Q: The target is a RidA family protein from Pseudomonadota: MIIRTNPDVGYLGADIFDAFAFRQSVKAGDTYYYAGVAPLKGTLDSLELVGKDDMTAQFNYILDVIDACLKADGLDRSKLATWTFYTTDIKAFMEVMPGILGPWVGEHRPSSTTVEVRAFVHPDQLLEITATAVAA

The starting antibody Fv, numbered sequentially along each chain, is: VH: EVQLVESGGGLVKPGGSLKLSCAASGFDEGPPQMSWVRQTPEKRLEWVAMIEQNDPSDYYPDSVKGRFTISRDNAKNTLYLQMSSLRSEDTAMYYCARFDFQRPNYYWGQGTLVTVSA VL: DIQMTQSPASQSASLGESVTITCLASQTRNTVVAWYQQKPGKSPQLLIYAVNRLADGVPSRFSGSGSGTKFSFKISSLQAEDFVSYYCQQWRSSNKTFGGGTKLEIK

This is the structural model for those sequences.
């Protein structure tokens, strides 16, 4: 049975999930698939980018949203199995990533892919993270 | 329990050399990022060397580059700082430091005093 | 290297007050900042990392914020043990330069 939810964590409004036809959290068996988290908040009419020109701010916000989504599903960071980092500036990301990510994951280190991309939906977006967790 | 113990400090004349050691214990993981940080008599904190956990690269500020060398012996769980061409401005308390990613915190030793004076 | 200009160099305050200490980074590129407390005769202790995250065991009255080149450290409801020295440090990649420090004194 597949369970689809949008955890109420102060991220995106329901109208965005409906307009773009996705759900933030999809549970299949013990596996939780999280949609890509962007440094955005609000609704279609009030959408705000968090941390313009600031990779660190965008990264911290995205990690906070992921953490809150895990918590809403009764999980924590130790249940992350894999994640993918998409960035428009891989040099800037790799400069700040160790000081942010290492402390955040501790010893519960997921498998990882990091790639540079040309663009995201929002023109000022620098980073997006997809994640998968396993509740075992 | 996590411990870092520095040794090898002392009095040295300008132009001299010293090798500092930092014995680490109580860490469960492989060699982490390790650093040497000094505190001057004026209480300024200065990073003087770093060695990466998963990269053989070592890093130095311009003030010590070419004079100081950081190294480690993973079998002995020991960090070293080889200092040469010492100057009076190198007088400081030298700390080794290690970040613990599991319980986010920086662990520091008690320090070892280096005095450079004629 | 990124230079960190910390202000003020000293600050007086009373028990229960709040104080804010700032650090300015010399470059406009992304900066990752940590904050340390140092008691007399002791090594520095990490309080805040990654701009705004508390180190393990640090009370919630300590907080960090900032973006771009300006970073702030705040202590809410000052306790007697808080009247010591504080340092910022940038953690961008391998460069780990410190600010000049702030001594917090009781009025």
């Amino acid at each position: 049975m597949i369970i689809r939810t949008n955890p109420d964590v102060g991220y995106l409004g329901a109208d965005i999930f409906d307009a773009f036809a996705f759900r933030q959290s999809v549970k299949a068996g013990d596996t939780y698939y999280y949609a890509g988290v962007a440094p955005l908040k609000g609704t279609l009419d009030s959408l705000e980018l968090v941390g313009k020109d600031d990779m660190t701010a965008q990264f911290n916000y995205i990690l906070d949203v992921i953490d809150a989504c895990l918590k809403a599903d009764g999980l924590d960071r130790s249940k992350l199995a894999t994640w993918t980092f998409y960035t428009t500036d891989i040099k800037a990301f790799m400069e700040v990533m160790p000081g942010i990510l290492g402390p955040w994951v501790g010893e519960h280190r997921p498998s990882s892919t990091t790639v540079e991309v040309r663009a995201f939906v929002h023109p000022d977006q620098l980073l997006e993270i997809t994640a998968t967790a396993v509740a075992a | 329990e996590v411990q870092l113990v520095e040794s090898g400090g002392g009095l040295v004349k300008p132009g001299g050399s010293l090798k500092l050691s930092c014995a680490a214990s109580g860490f469960d993981e492989g060699p982490p990022q390790m650093s040497w940080v000094r505190q001057t008599p004026e209480k300024r904190l200065e990073w003087v060397a770093m060695i990466e956990q998963n990269d053989p690269s070592d890093y130095y500020p311009d003030s010590v580059k070419g004079r100081f060398t950081i190294s480690r012996d993973n079998a002995k769980n020991t960090l070293y700082l080889q200092m040469s061409s010492l100057r009076s401005e190198d007088t400081a308390m030298y700390y080794c430091a290690r970040f613990d990613f599991q319980r986010p915190n920086y662990y520091w030793g008690q320090g070892t005093l280096v005095t450079v004076s004629a | 290297d990124i230079q960190m200009t910390q202000s003020p160099a000293s600050q007086s305050a009373s028990l229960g007050e709040s104080v804010t200490i700032t650090c300015l980074a010399s470059q406009t590129r992304n900066t990752v900042v940590a904050w340390y407390q140092q008691k007399p005769g002791k090594s520095p202790q990490l309080l805040i990392y990654a701009v705004n995250r508390l180190a393990d065991g640090v009370p919630s009255r300590f907080s960090g914020s900032g973006s771009g080149t300006k970073f702030s450290f705040k202590i809410s409801s000052l306790q007697a043990e808080d009247f010591v020295s504080y340092y910022c440090q940038q953690w961008r990649s391998s460069n780990k330069t410190f600010g000049g420090g702030t001594k917090l004194e009781i009025k």

A: All structures and outcomes here reflect a model's prediction of the interface, with nothing measured in a lab.

Q: What does light-chain S93M do?

A: S93, in CDR-L3, makes a backbone-to-backbone hydrogen bond with target E95. With methionine, predicted binding is far stronger, and this mutant becomes the running best. M93 keeps the bond and rests against target M94, E95 and P98, probably burying nonpolar surface beyond serine's reach. Light-chain M93 and S94 gain hydrogen bonds to E95, while light-chain R29 loses its salt bridge to it.

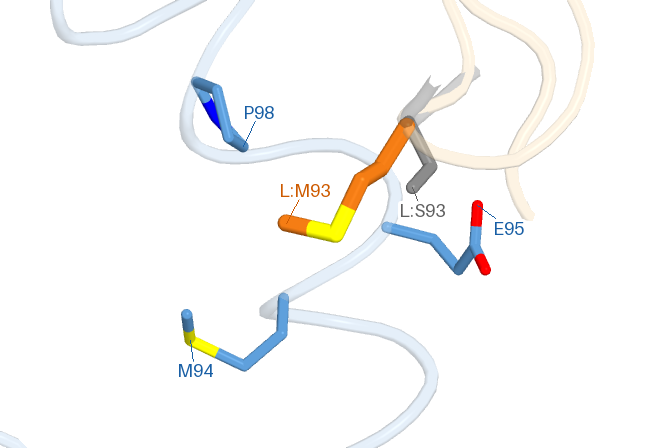
Light-chain S93M, with the old side chain gray, the new one orange, and target M94, E95 and P98 blue. Only one of the repeated predictions is pictured each time, with dashes for its possible hydrogen bonds; the text counts only contacts that most of the models share.

Q: And light-chain N30Y, in CDR-L1?

A: N30 lies against target A92. The mutant ranks about level and is set aside. Tyrosine keeps that contact and hydrogen-bonds to target D89, with no evident benefit.

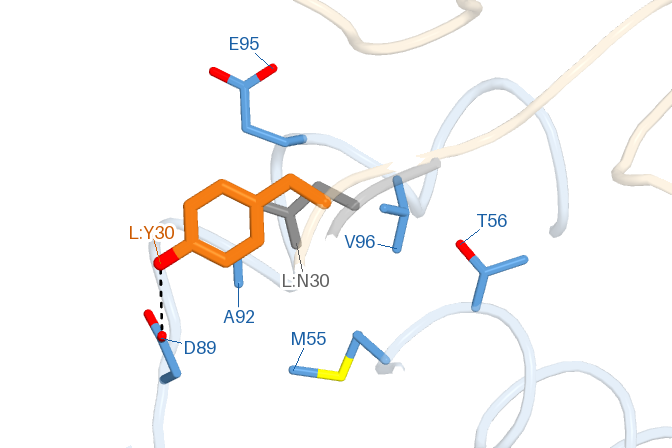
Light-chain N30Y near target M55, D89, A92 and E95.

Q: What about light-chain R92Y?

A: This CDR-L3 arginine presses against target E95 and forms a salt bridge with it. The mutant scores far below the running best. The model cannot place it reliably, so blaming the lost charge pair is only an inference.

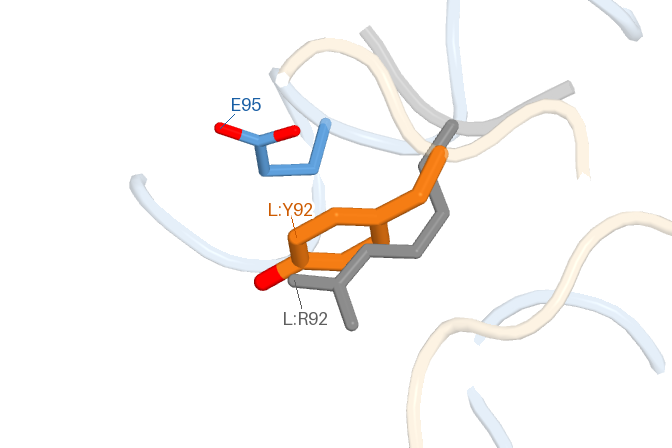
Light-chain R92Y with target E95.

Q: Suppose heavy-chain Q53W and P104V come together with light-chain N52L?

A: Q53, in CDR-H2, has no consistent contact, while P104 and N52 only graze target P103 and N60, respectively. The modelled interface improves, and all three mutations carry forward. W53 covers target M97, P98 and G102 and hydrogen-bonds to the P98 backbone; the other two remain marginal. Tryptophan's broad ring plausibly suits this helical surface, but no mutant isolates its contribution.

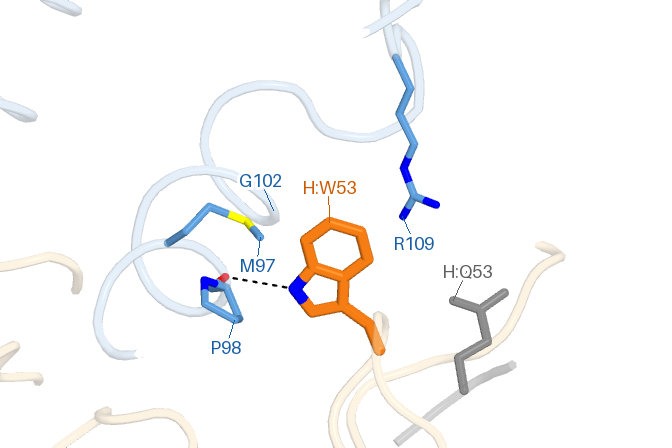
Heavy-chain Q53W near target M97, P98, G102 and R109, with the old binder overlaid on the new pose.

Q: How does the light-chain combination Y49I, A50Y and S94R fare?

A: Framework residue Y49 touches target P103. A50, in CDR-L2, meets target I100 and bonds through its backbone to target N60, and S94 hydrogen-bonds to target E95. This mutant is predicted to bind far worse and has no dependable pose. Crowding at position 50 is conceivable, but the three effects cannot be separated here.

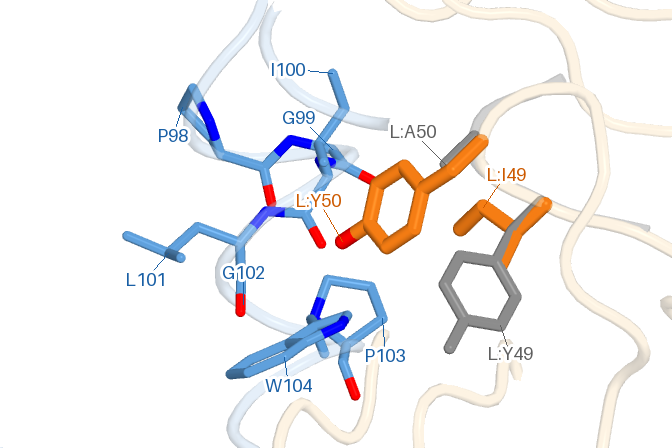
Light-chain A50Y and Y49I overlaid on the earlier pose, near target I100, P103 and W104.

Q: What happens with heavy-chain F101D?

A: F101, in CDR-H3, sits against target G102, G106 and R109. Predicted binding is essentially unchanged, so phenylalanine stays. Aspartate touches target G102 and P103 and forms a salt bridge with R109, perhaps offsetting the missing ring and some lost heavy-chain W53 packing.

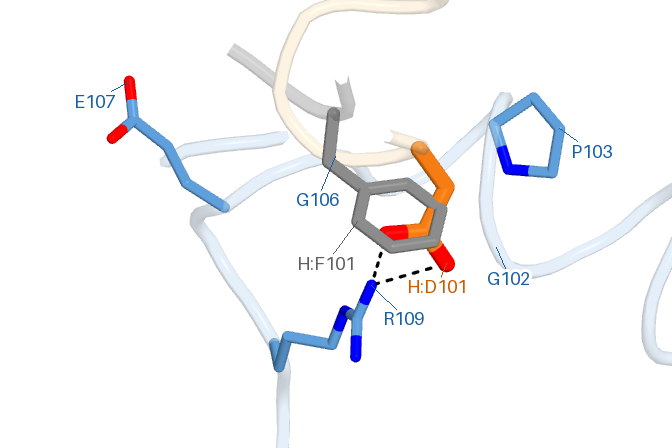
Heavy-chain F101D near target G102, P103, G106 and R109.

Q: And light-chain R92D?

A: Replacing the arginine paired with target E95 makes predicted binding weaker. Aspartate still touches E95, but now two negative charges meet and probably repel. Charge alone does not explain why tyrosine fares worse still.

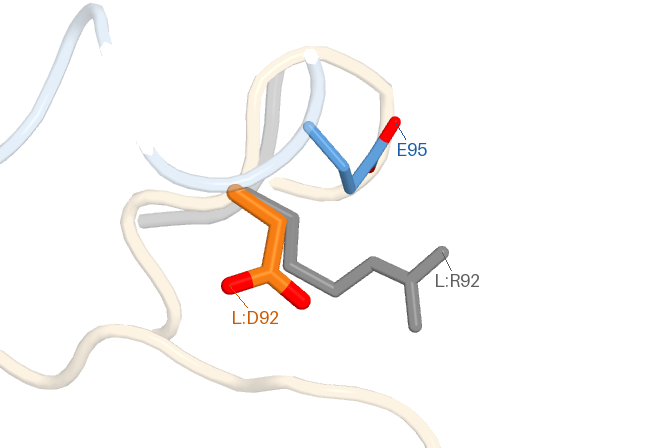
Light-chain R92D with target E95.

Q: What does light-chain S94G change?

A: Serine bonds to target E95 through both backbone and side chain. The mutant ranks worse. Glycine makes no lasting contact, light-chain M93 loses a bond to E95, and heavy-chain W53 leaves target G102. The serine hydroxyl may help hold the loop in place.

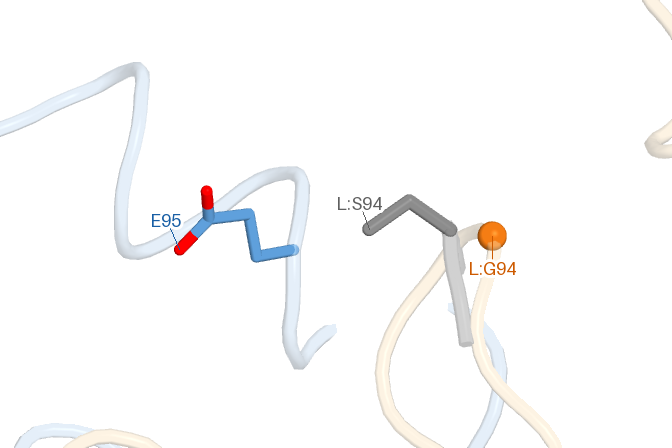
Light-chain S94G with target E95.

Q: How about heavy-chain V104R?

A: This CDR-H3 valine just brushes target P103. The ranking hardly moves, and valine is retained. Arginine hydrogen-bonds to the backbone of target P103 and W104 but approaches target R77, whose positive charge may cancel the gain.

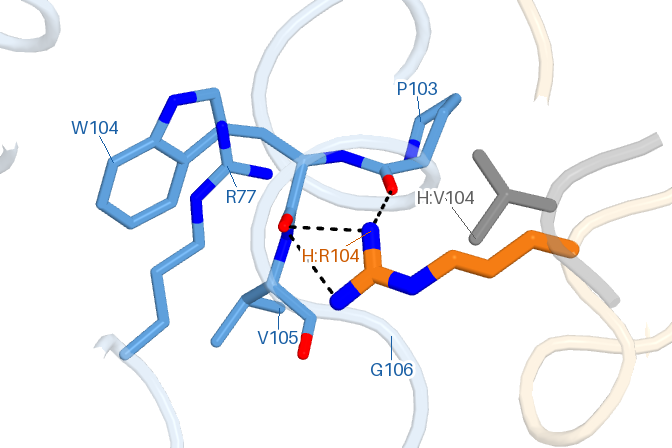
Heavy-chain V104R near target R77, P103 and W104.

Q: What comes of light-chain S94N?

A: With an amide replacing the hydroxyl that bonds to target E95, the modelled interface deteriorates. The same contacts disappear as with glycine, suggesting that polarity is not enough without serine's geometry.

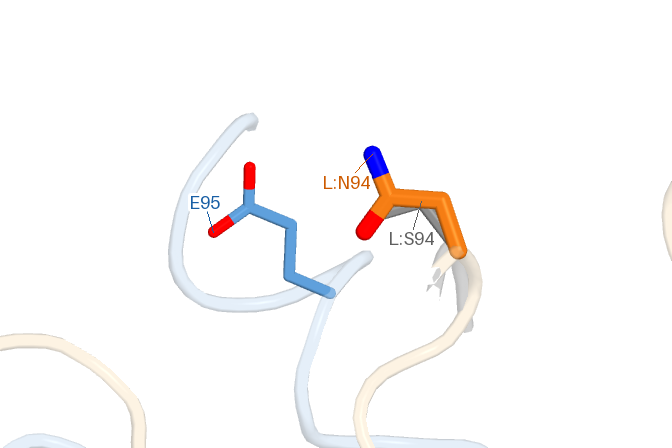
Light-chain S94N with target E95.

Q: And light-chain R53W, in CDR-L2?

A: R53 hydrogen-bonds to target N60, forms a salt bridge with target D64 and touches target W104, though it lies near the target's positive R77. The mutant scores below the running best. Tryptophan keeps a bond to N60 and contacts target L63, D64 and W104, but the salt bridge and the bond to N60's backbone vanish, along with some heavy-chain W53 packing. The added bulk apparently cannot compensate.

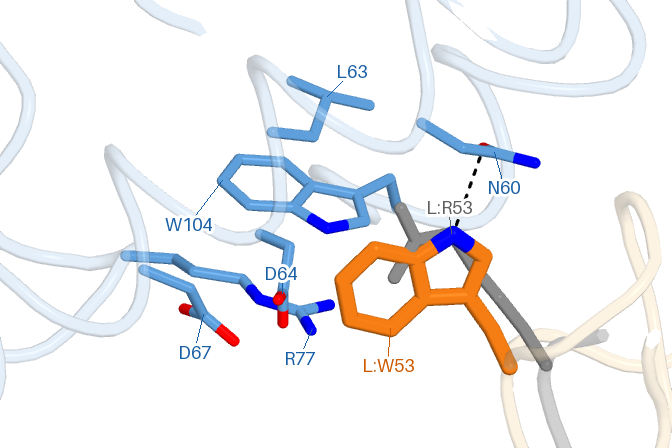
Light-chain R53W near target N60, L63, D64, R77 and W104.

Q: What does light-chain S94R do by itself?

A: It replaces the serine bonded to target E95, and predicted binding is weaker. Despite its opposite charge, arginine scarcely contacts E95, and light-chain M93 and heavy-chain W53 both lose contacts. The drop is smaller than with Y49I and A50Y included, implying that one or both add harm.

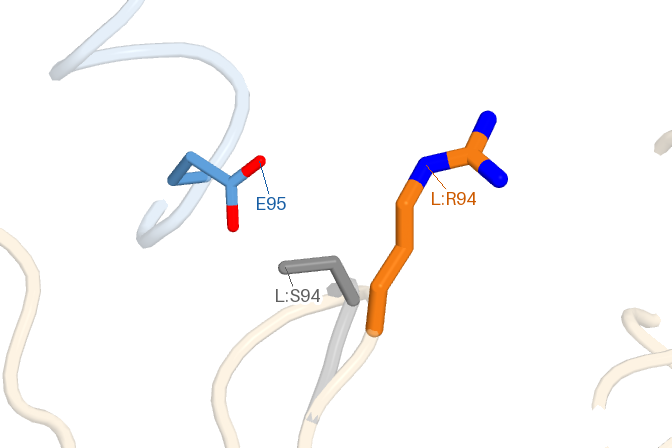
Light-chain S94R with target E95.

Q: What about light-chain T31N?

A: T31, in CDR-L1, hydrogen-bonds through its backbone to target T56. This mutant ranks better and becomes the running best. Asparagine makes the same bond, so the contacts leave the gain unexplained.

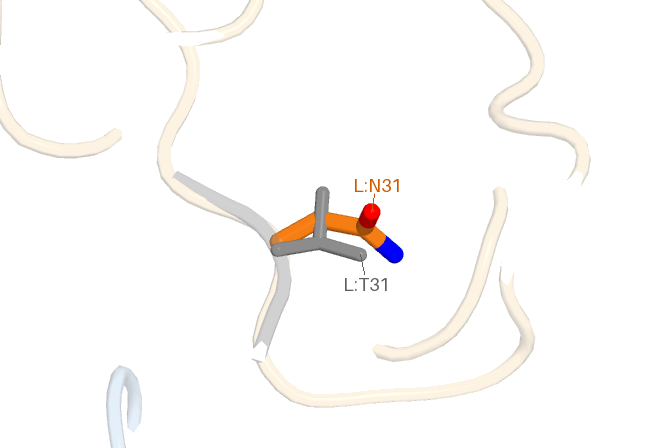
Light-chain T31N, with no target residue close enough to be drawn.

Q: How does heavy-chain F101R compare?

A: F101 now rests on target G102 and G106. Predicted binding is far weaker, and no reliable placement emerges. Repulsion from nearby target R109 is a possible cause, consistent with aspartate being tolerated here.

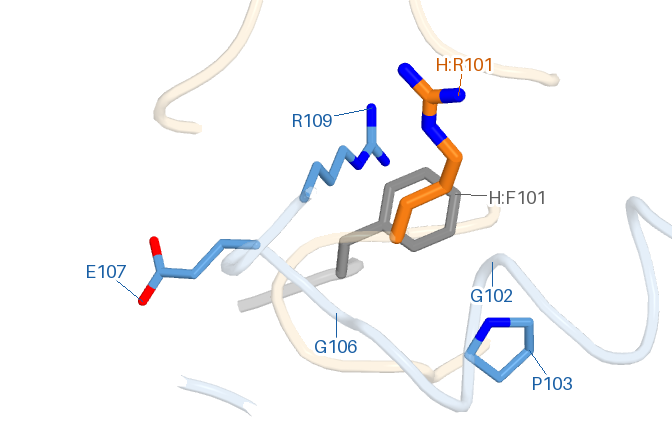
Heavy-chain F101R overlaid on the earlier pose, near target G102, G106 and R109.

Q: And light-chain S94Y?

A: S94 still holds target E95 by hydrogen bonds, and the mutant is predicted to bind worse. Tyrosine finds no stable contact and, like every other replacement here that can be placed, costs light-chain M93 a bond to E95. Serine's short reach seems to matter.

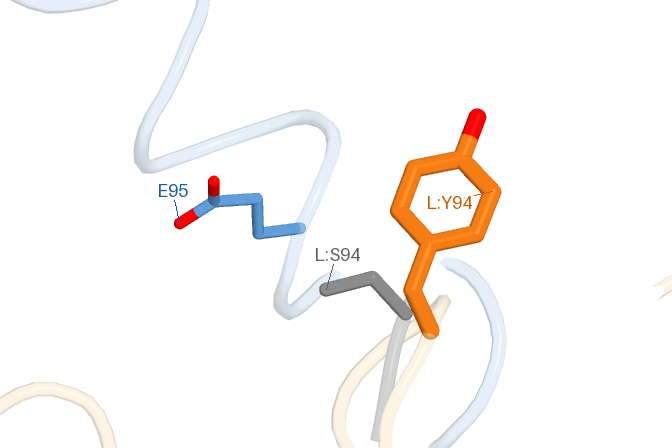
Light-chain S94Y with target E95.

Q: Which design ranks highest overall?

A: The one with heavy-chain Q53W and P104V and light-chain T31N, N52L and S93M. It ranks far above the start, with a confidently predicted interface: VH: EVQLVESGGGLVKPGGSLKLSCAASGFDEGPPQMSWVRQTPEKRLEWVAMIEWNDPSDYYPDSVKGRFTISRDNAKNTLYLQMSSLRSEDTAMYYCARFDFQRVNYYWGQGTLVTVSA VL: DIQMTQSPASQSASLGESVTITCLASQTRNNVVAWYQQKPGKSPQLLIYAVLRLADGVPSRFSGSGSGTKFSFKISSLQAEDFVSYYCQQWRMSNKTFGGGTKLEIK

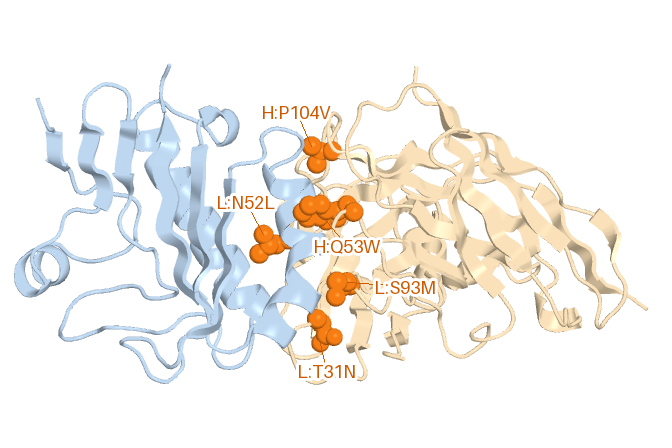
The final complex, with the target pale blue, the binder pale orange and side chains that differ from the start as orange spheres.

Q: So what does this target want from a binder?

A: The predictions favor a CDR-L3 built around target E95: positive arginine at light-chain 92, nonpolar methionine at 93 reaching toward target P98, and small, hydrogen-bonding serine at 94. They also prefer arginine to tryptophan at light-chain 53, facing target N60 and D64, and asparagine to threonine at light-chain 31, for unclear reasons.

The target helix from M97 to P103 is covered by heavy-chain W53 and F99 and light-chain Y49 and A50, mostly aromatic residues whose individual contributions remain untested. Heavy-chain 101 accepts phenylalanine or aspartate, while new hydrogen bonds from heavy-chain 104 or light-chain 30 bring no clear gain. The predictions argue against arginine at heavy-chain 101, aspartate or tyrosine at light-chain 92, and giving up serine at light-chain 94.